# Editing a nanobody against a Sce7726 family protein

The target was a Sce7726 family protein from Campylobacterota.

Target sequence: MSEADKIKIALFKRIFKEIKQNYIAVPELSLFSAVADMVVVNGDIHIYEIKSKVDSLSRLKAQLSRYKSCADKVTVVADEKFIPQLLDHPDMENIGIISVNNRIHFKIIKEATVSEMNGKDYMAYWTATEIKESLRGFKGHTKMTSEQAKEKFISTLNNEEMKKITIYKIKEKYGYEFLERKRLIKNKEYEKALESRFLNMKFKQITPLKMLPAYLFKDFE

Starting nanobody, numbered sequentially along the chain: QVQLVESGGGLVQPGGSLRLSCAASGIIFGIPVAGWYRQAPGKQRELVARSFGGIIIDYADSVKGRFTISRDNDKSTVYLQMNSLKPEDTAVYYCNIRSPVVSSGKTENSWGQGTQVTVSS

In silico complex, binder last:
């Protein structure tokens, strides 16, 4: 496993201990033109960016700019060597900082603060196909362009509704992947846990309530 | 104008089931946000279930696992399947549909007149 992978596994383990239910954690999630190291959904959408001892901060400003538009909270999990530079960095206001040492032990340096998303920001979590399917009640929904569908979707829902439906969609899409990854990590099958995989077609044909435990949806979602 | 007609209410014993229907008519592009609300005597109207397209947004805690919202877009109809009914579920049940106005891009909230559900032994 790479240095970043070791930190990612340790971050999963921390999340499993600190959040008991009504959450998922998704690694390597594509959000527009960026790939988030980890997205944790627990009432809020929280993006974690990992900077291991072999990484650099050269791309961090661009990464944080993208994540701030896609999340309620953003936290950088960084090797302890980076902490002085991160504390002086002008783009770190409202950004959480967790230091990680050579033994992969975490220390919270600064907590992330919430920055509320608006309706269009949630589109980072939706495909055009998913948006069109959600508009099935509109006549002509199959003939909409991707931009027309996005505009109709955003205009129909208020911010509270958009947040709830987006959190539900993320849990529906990645819930089985998360549960299996959690099982693999608990069984110390770390490399398998970090492999990319998709739900098989059997699970895609079952409703979310039949396929996923109800406790993933019990939260204020 | 969107017009809503609820049906399927009635008197039922505890543990029984009912299926409420909400038929939508008028100038609509579908049923984008559909919900069921209820109001017991002397209480405020409360949310029971809400959905967008085929995605469930929420259920009230008191009905989770017992009630299911669904829809048939071809019939412009929203349903509430109510199982394991309790006396506490006694209320007038209202359908709500929010849809964009065709000519302006604004949204319109439409309410039905309600259907009585009474759960008693």
């Amino acid at each position: 496993m790479s240095e970043a992978d070791k930190i990612k596994i340790a971050l999963f383990k921390r999340i499993f201990k600190e959040i008991k239910q009504n959450y998922i954690a998704v690694p390597e999630l594509s959000l527009f033109s960026a790939v988030a190291d980890m997205v944790v959904v627990n009432g809020d959408i929280h993006i974690y960016e990992i900077k291991s001892k072999v990484d650099s901060l050269s791309r961090l400003k661009a990464q944080l700019s993208r994540y701030k538009s896609c999340a309620d909270k953003v936290t950088v999990v960084a090797d302890e060597k980076f902490i002085p530079q991160l504390l002086d960095h002008p783009d770190m206001e409202n950004i959480g900082i967790i230091s990680v040492n050579n033994r992969i032990h975490f220390k919270i340096i600064k907590e992330a603060t919430v920055s509320e998303m608006n309706g269009k920001d949630y589109m980072a979590y939706w495909t055009a196909t998913e948006i069109k399917e959600s508009l099935r009640g509109f006549k002509g929904h199959t003939k909409m362009t991707s931009e027309q569908a996005k505009e109709k979707f955003i205009s129909t829902l208020n911010n509270e509704e958009m947040k709830k439906i987006t959190i539900y969609k993320i849990k529906e899409k990645y819930g089985y992947e998360f549960l299996e990854r959690k099982r693999l990590i608990k069984n110390k099958e770390y490399e398998k846990a970090l492999e990319s995989r998709f739900l098989n077609m059997k699970f895609k044909q079952i409703t979310p309530l039949k396929m996923l435990p109800a406790y993933l949806f019990k939260d204020f979602e | 104008q969107v017009q809503l007609v609820e049906s399927g209410g009635g008197l039922v014993q505890p543990g029984g089931s009912l299926r409420l229907s909400c038929a939508a008519s008028g100038i609509i592009f579908g049923i984008p946000v559909a919900g069921w609300y209820r109001q017991a005597p002397g209480k405020q109207r409360e949310l029971v279930a809400r959905s967008f397209g085929g995605i469930i947004i929420d259920y009230a805690d008191s009905v989770k696992g017992r009630f299911t919202i669904s829809r048939d877009n071809d019939k412009s109809t929203v349903y509430l399947q109510m199982n394991s009914l309790k006396p506490e579920d006694t209320a007038v049940y209202y359908c709500n549909i929010r849809s964009p106005v065709v000519s302006s891009g604004k949204t319109e909230n439409s309410w039905g007149q309600g259907t009585q559900v009474t759960v008693s032994s």

However plausible they look, all structures and binding effects here were computed, not measured.

## Step 1: R98S

The nanobody's Arg98, in CDR3, formed a salt bridge with the target's Glu161. After R98S, predicted binding was reduced, and the starting design remained the incumbent, the best so far. The variant could not be placed reliably on the target, possibly because a short, neutral serine cannot replace that charge pair.

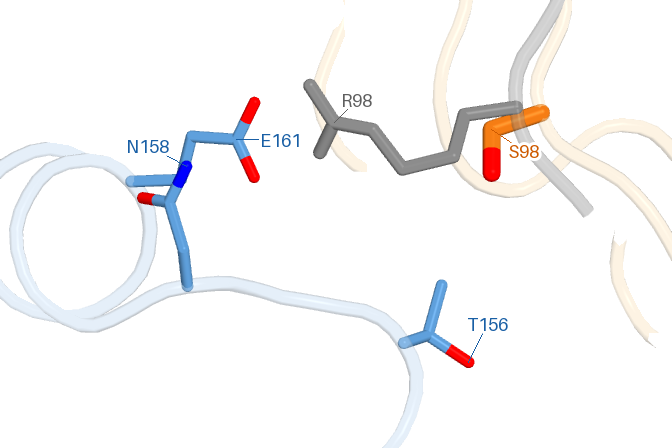
R98S overlaid on the incumbent's pose, with the old side chain gray, the new one orange and target residues Thr156, Asn158 and Glu161 blue. Dashes in these pictures mark polar contacts in a single prediction; a bond that most other predictions lack is treated as absent in the text.

## Step 2: I55V

Ile55, in CDR2, rested against the target's Trp126, Ile165 and Tyr168. Per the model, trimming it to valine probably impaired recognition of the target. No dependable binding arrangement emerged. Valine is just one carbon smaller, which suggests that this hydrophobic patch was sensitive to fit.

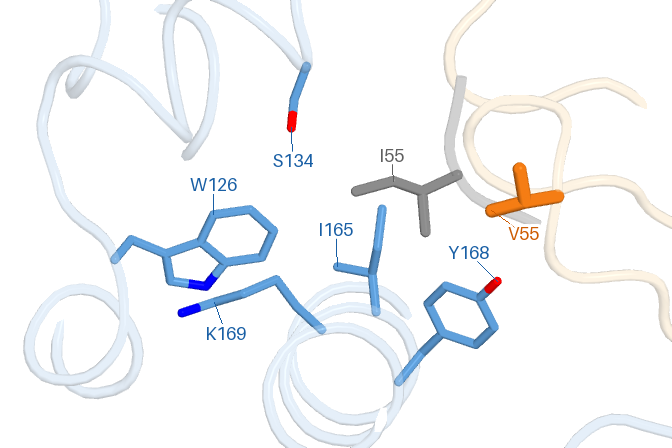
I55V beside target residues Trp126, Ile165 and Tyr168.

## Step 3: T107L

Thr107, in CDR3, grazed the target's Ser155 and Thr156. Engineered into the incumbent, T107L loosened predicted binding. The variant's position was uncertain, but leucine is longer than threonine and branches farther from the backbone, so its shape may have suited this spot poorly.

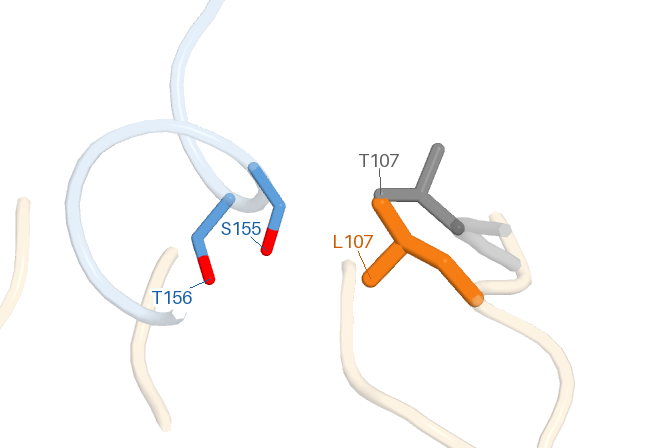
T107L overlaid on the incumbent's pose, near target residues Ser155 and Thr156.

## Step 4: F29E+G30D+I57V

In CDR1, Phe29 lay against the target's Phe138 and shared a backbone hydrogen bond with its Lys139, while Gly30 brushed target residues Gly137 and Phe138. CDR2's Ile57 leaned on the target's Lys164. Scoring the three edits suggested poorer predicted binding.

No trustworthy complex resulted. Two acids beside an aromatic target residue may have been costly, though their effect could not be separated from the shortening of Ile57.

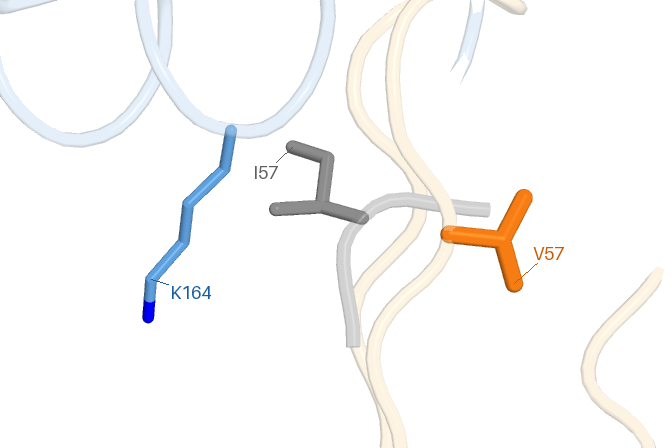
I57V overlaid on the incumbent's pose, next to the target's Lys164.

## Step 5: I55A+R98P+P100F

These edits replaced Ile55 on the target's hydrophobic patch, Arg98 opposite its Glu161, and CDR3's Pro100 against its Phe138. In predicted binding, the advantage went to the incumbent. The variant found no clear seat. Alanine offers little packing surface, proline cannot form a salt bridge and phenylalanine needs extra room, so any of them could have contributed.

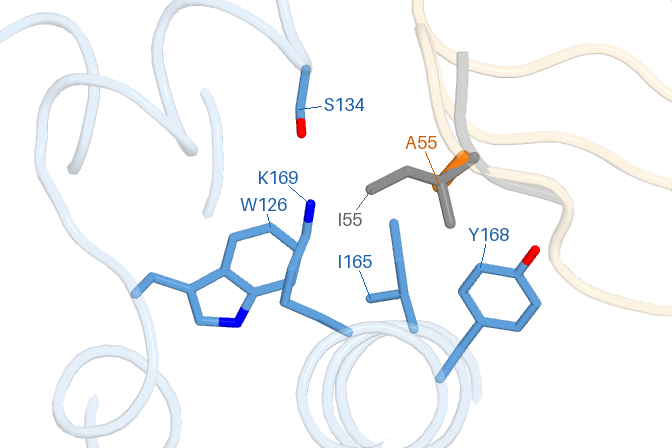
I55A overlaid on the incumbent's pose, among target residues Trp126, Ile165 and Tyr168.

## Step 6: G30R+D58T+R98K

Gly30 skimmed the target's Gly137 and Phe138, while CDR2's Asp58 and CDR3's Arg98 made salt bridges to target residues Lys164 and Glu161, respectively. Weaker binding was computed for this combination, and its contacts were unresolved. Lysine kept the positive charge at position 98, but its different reach, the loss of Asp58's charge or the bulk at position 30 may have mattered.

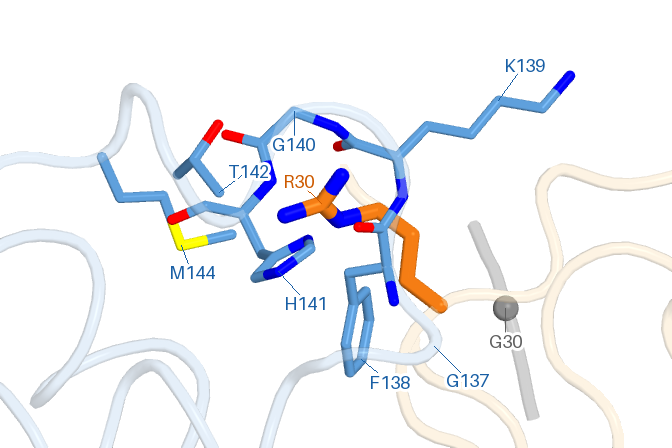
G30R overlaid on the incumbent's pose, by target residues including Gly137, Phe138 and Lys139.

## Step 7: F52Y+G54A+D58S

All three edits fell in CDR2. Phe52 nestled among the target's Ser134, Leu135, Phe153, Thr156, Leu157 and Ile165. The nanobody's Gly54 had no regular partner, and its Asp58 paired with the target's Lys164. Modelled binding after the edits was reduced.

The variant lacked a credible placement. Plausibly, tyrosine's hydroxyl was unwelcome in a largely oily pocket, or the salt bridge was missed.

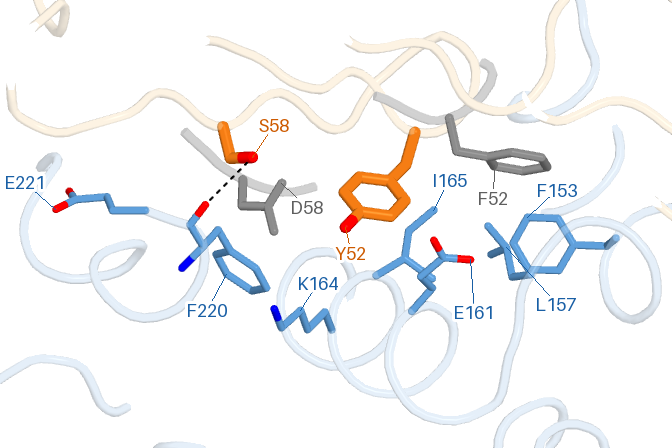
F52Y+D58S with target residues including Phe153, Leu157, Lys164 and Ile165.

## Step 8: G53T+I55L+D58E

CDR2's Gly53 lightly touched the target's Ser134, Ile55 covered its hydrophobic patch, and Asp58 bridged to its Lys164. According to the model, these edits probably impaired recognition, leaving no reliable view of the interface. Leucine and glutamate preserve chemistry while altering shape, so geometry may have been the problem. Threonine could also have strained a backbone that suited glycine.

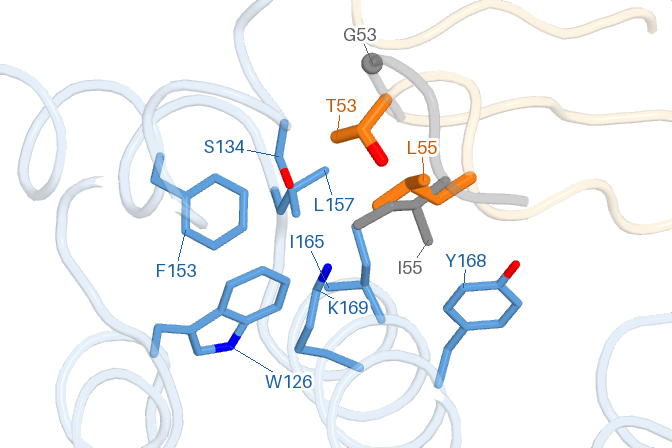
G53T+I55L near target residues Trp126, Ser134, Ile165 and Tyr168.

## Step 9: F52L+R98N+P100N

Phe52 filled the pocket around the target's Phe153, Arg98 paired with its Glu161, and Pro100 met its Phe138. Built into the incumbent, the three replacements loosened predicted binding. The model could not settle on a complex, perhaps because an aromatic ring, a charge and a backbone constraint all disappeared together.

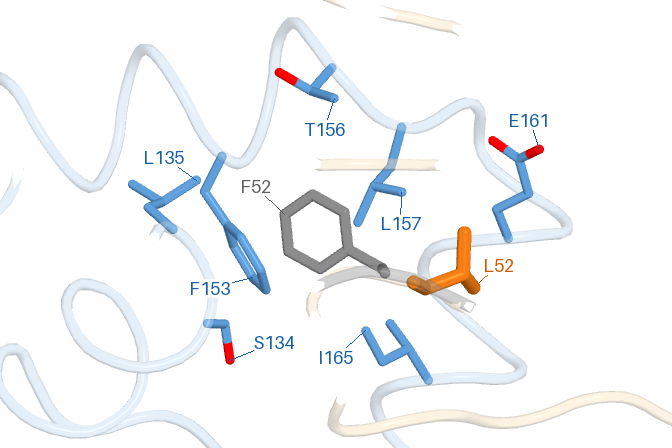
F52L overlaid on the incumbent's pose, among target residues Leu135, Phe153, Leu157 and Ile165.

## Step 10: S104G

Ser104, in CDR3, had no lasting contact with the target. Scoring S104G suggested better predicted binding, and the variant became the incumbent.

Gly104 made no consistent contact either, although CDR2's Arg50 gained a salt bridge with the target's Glu160. Glycine may have let the loop relax, but the local contacts did not explain the gain.

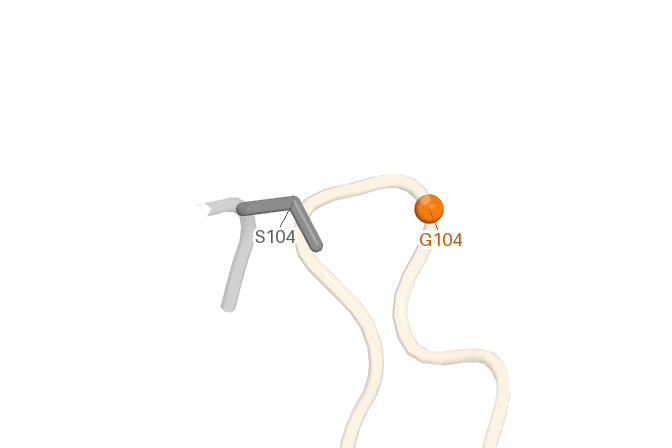
S104G, with the previous nanobody overlaid on the new pose and no target residue close enough to draw.

## Step 11: F52Y+I55Y+I57Q

In the new incumbent, Phe52 contacted the target's Leu135, Phe153, Thr156 and Leu157. Ile55 met target residues Trp126, Ser134 and Ile165, and Ile57 lay along the target's Glu161 and Lys164. Compared with this triple edit, the incumbent held a large advantage in predicted binding.

The variant had no convincing docked position. All three edits added polar groups to CDR2's hydrophobic face, and the tyrosines may also have crowded it.

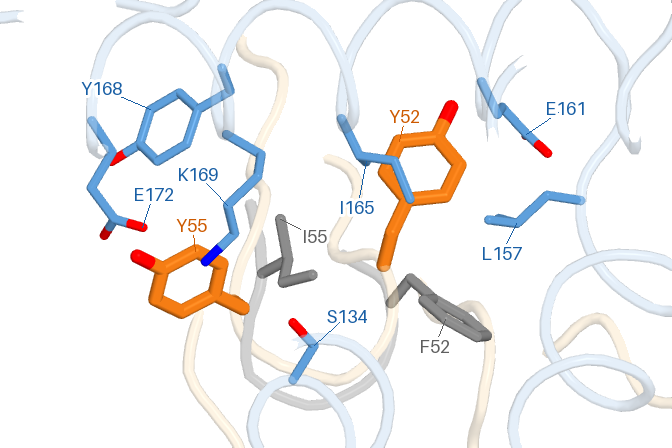
F52Y+I55Y overlaid on the incumbent's pose, near target residues Ser134, Leu157, Ile165 and Tyr168.

## Step 12: I31P+F52M+I55L

CDR1's Ile31 had no stable target partner, whereas Phe52 and Ile55 sat against the target's hydrophobic surface. Much weaker binding was computed for these edits, with no dependable structure to inspect. Methionine and leucine are both oily, hinting that hydrophobicity alone was not enough, though the proline could also have played a part.

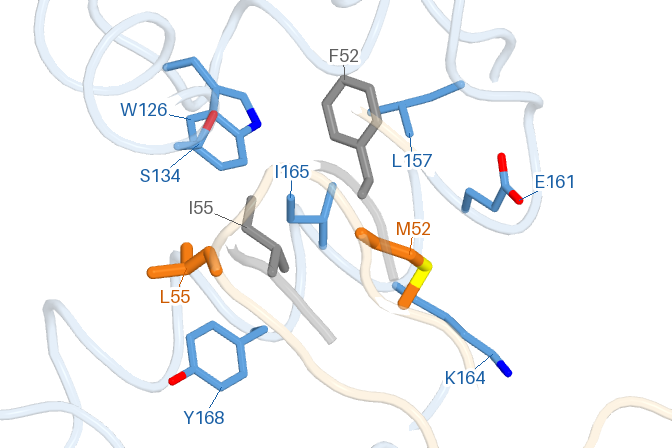
F52M+I55L beside target residues Trp126, Leu157, Ile165 and Tyr168.

## Step 13: I31P+G54D+T107V

Ile31 still lacked a regular contact, Gly54 now grazed the target's Ser134, and Thr107 brushed its Ser155 and Thr156. Predicted binding after these edits improved, and all three joined S104G in the incumbent.

Val107 sat more fully against the target's Ser155 and Thr156, while the nanobody's Pro31 and Asp54 made no steady contacts. Valine keeps threonine's branched shape but swaps its hydroxyl for a methyl, so it may have fitted where leucine had not. No variant isolated its contribution.

Elsewhere on the nanobody, Val33 reached the target's Leu157, and Phe52 traded target residues Leu135 and Thr156 for Ile165. Ile55 lost its packing with the target's Ser134, and Asp58 came close to the target's like-charged Glu160.

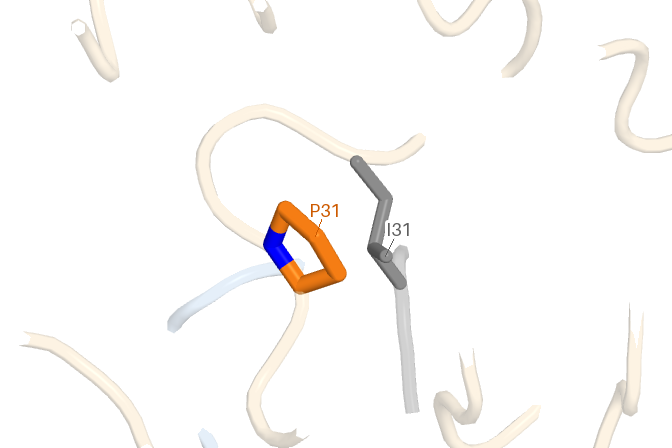
I31P, with no target residue near enough to be shown.

## Step 14: F29S+I56P+V102P

By now, Phe29 only skimmed the target's Gly137. CDR2's Ile56 and CDR3's Val102 made similarly faint contacts with target residues Phe220 and Phe138, respectively. Per the model, these edits probably enhanced recognition by a wide margin, and all were carried forward.

The nanobody shifted on the target. Pro56 settled against the target's Tyr168 and Phe220, Pro102's backbone hydrogen-bonded to its Lys152, and Ser29 grazed its Met144 and Lys152. In CDR1, Ile28 gained a backbone-to-backbone hydrogen bond with the target's Lys139, and Pro31 now pressed on target residues Ile131 and Lys152.

Arg50 lost both its bridge to the target's Glu160 and its closeness to the like-charged Lys164, which the nanobody's Ile57 also stopped packing against. The prolines may have stiffened the loops in a complementary shape, and proline rings sit well on aromatic faces, but the credit belonged to the three edits together.

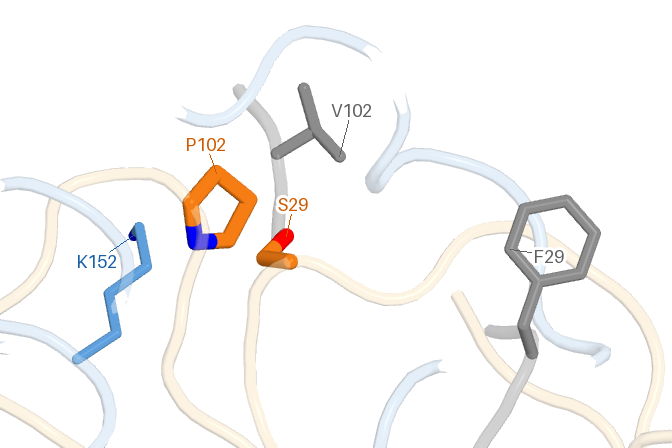
F29S+V102P near the target's Lys152, with the previous nanobody overlaid on the new pose.

## Step 15: F52H+R98Y+G104Q

Phe52 now lay among the target's Trp126, Ser134, Phe153, Leu157 and Ile165. Arg98 engaged the target's Glu161 and Thr156 backbone, and Gly104 just reached its Lys152. In predicted binding, the incumbent came out far ahead of the variant.

The new contacts could not be established. Likely liabilities were a smaller, polar histidine in an oily pocket and the loss of arginine's charge, and glutamine also displaced the glycine favored earlier.

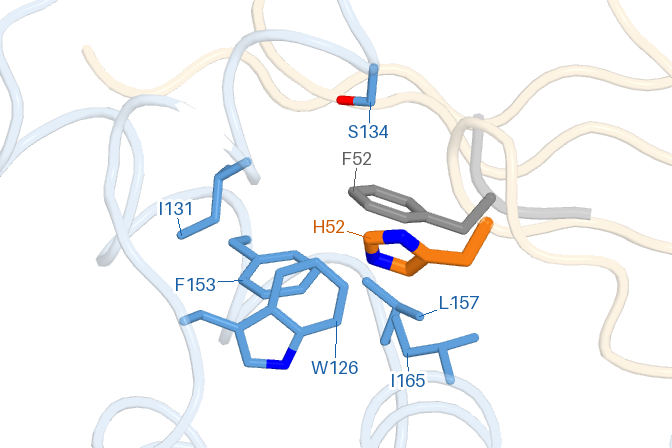
F52H overlaid on the incumbent's pose, among target residues Trp126, Phe153, Leu157 and Ile165.

## Step 16: P32R

Pro32, in CDR1, was tucked against the target's Ser134 and Phe138. Scoring P32R suggested much poorer predicted binding.

Arg32 merely brushed the target's Thr156. The nanobody's Ala24 left the target's Phe138, Ile28 lost its hydrogen bond to the target's Lys139, and Pro31 exchanged target residue Ile131 for Leu135. A salt bridge gained between Asp58 and the target's Lys164 did not compensate. The compact proline probably helped hold CDR1 in place.

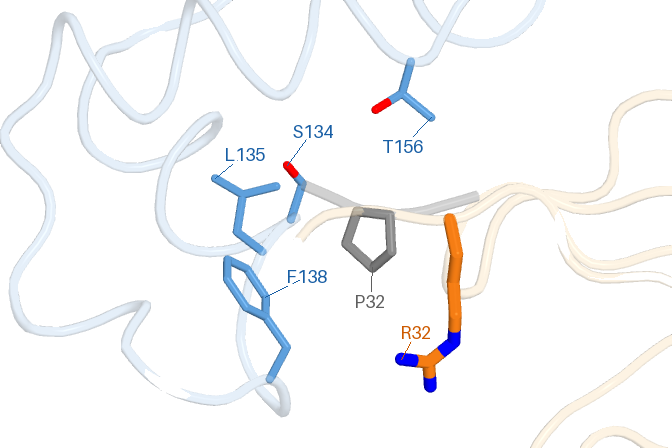
P32R with target residues Ser134, Leu135, Phe138 and Thr156.

## Step 17: P31L+F52Y+G105A

Pro31 touched the target's Ile131, Lys152 and Phe153, and its backbone hydrogen-bonded to the target's Thr156. Phe52 occupied the hydrophobic pocket, and CDR3's Gly105 skirted the target's Ser155. Set against this variant, the incumbent had a large predicted binding advantage.

No reliable arrangement was found. Leucine may have unsettled CDR1, and tyrosine again brought a hydroxyl to position 52, though neither edit was tested alone.

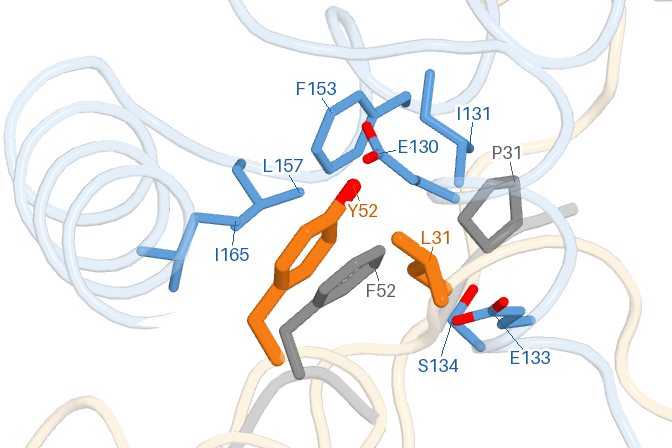
P31L+F52Y overlaid on the incumbent's pose, near target residues Ile131, Ser134, Phe153 and Leu157.

## The resulting design

The best design came from step 14 and carried F29S+I31P+G54D+I56P+V102P+S104G+T107V. It was predicted to bind far better than the start, with a confidently modelled interface.

Final sequence: QVQLVESGGGLVQPGGSLRLSCAASGIISGPPVAGWYRQAPGKQRELVARSFGDIPIDYADSVKGRFTISRDNDKSTVYLQMNSLKPEDTAVYYCNIRSPVPSGGKVENSWGQGTQVTVSS

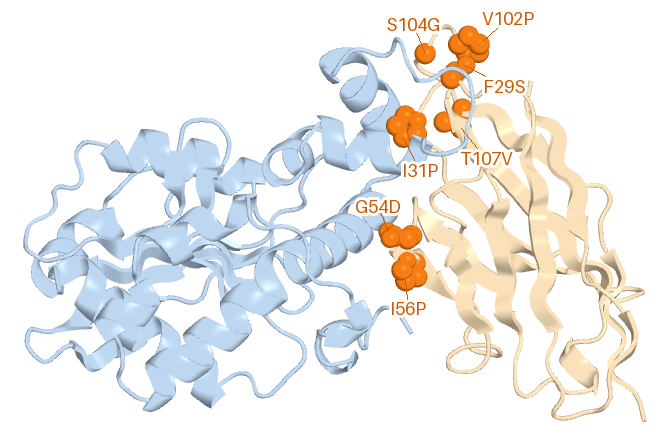
The whole final complex, with the target pale blue, the nanobody pale orange and side chains that differ from the start as orange spheres.

## What this target wants

The predictions favored a closely fitted hydrophobic center in CDR2: phenylalanine at 52 among the target's Trp126, Phe153, Leu157 and Ile165, isoleucines at 55 and 57 against its Ile165, and proline at 56 against its Tyr168 and Phe220. Alongside, the nanobody's Arg50 and Arg98 supplied positive charge for the target's Glu161.

In CDR1, the favored design had compact prolines at 31 and 32. Its Pro32 and Ile28, with framework residues Ala24, Arg71 and Ser76, surrounded the target's Phe138. In CDR3, it offered the backbone of Val101 and Pro102 to the target's Lys152, with glycine at 104 and a small, branched valine at 107 against the target's Thr156.

Single edits argued against shortening Ile55, replacing Arg98 with serine, or putting leucine at 107 or arginine at 32. Every variant that replaced Phe52 or Asp58 also fared worse, though always with other edits present. Overall, the predictions favored keeping the hydrophobic center and its neighboring arginines while reshaping the loops around them.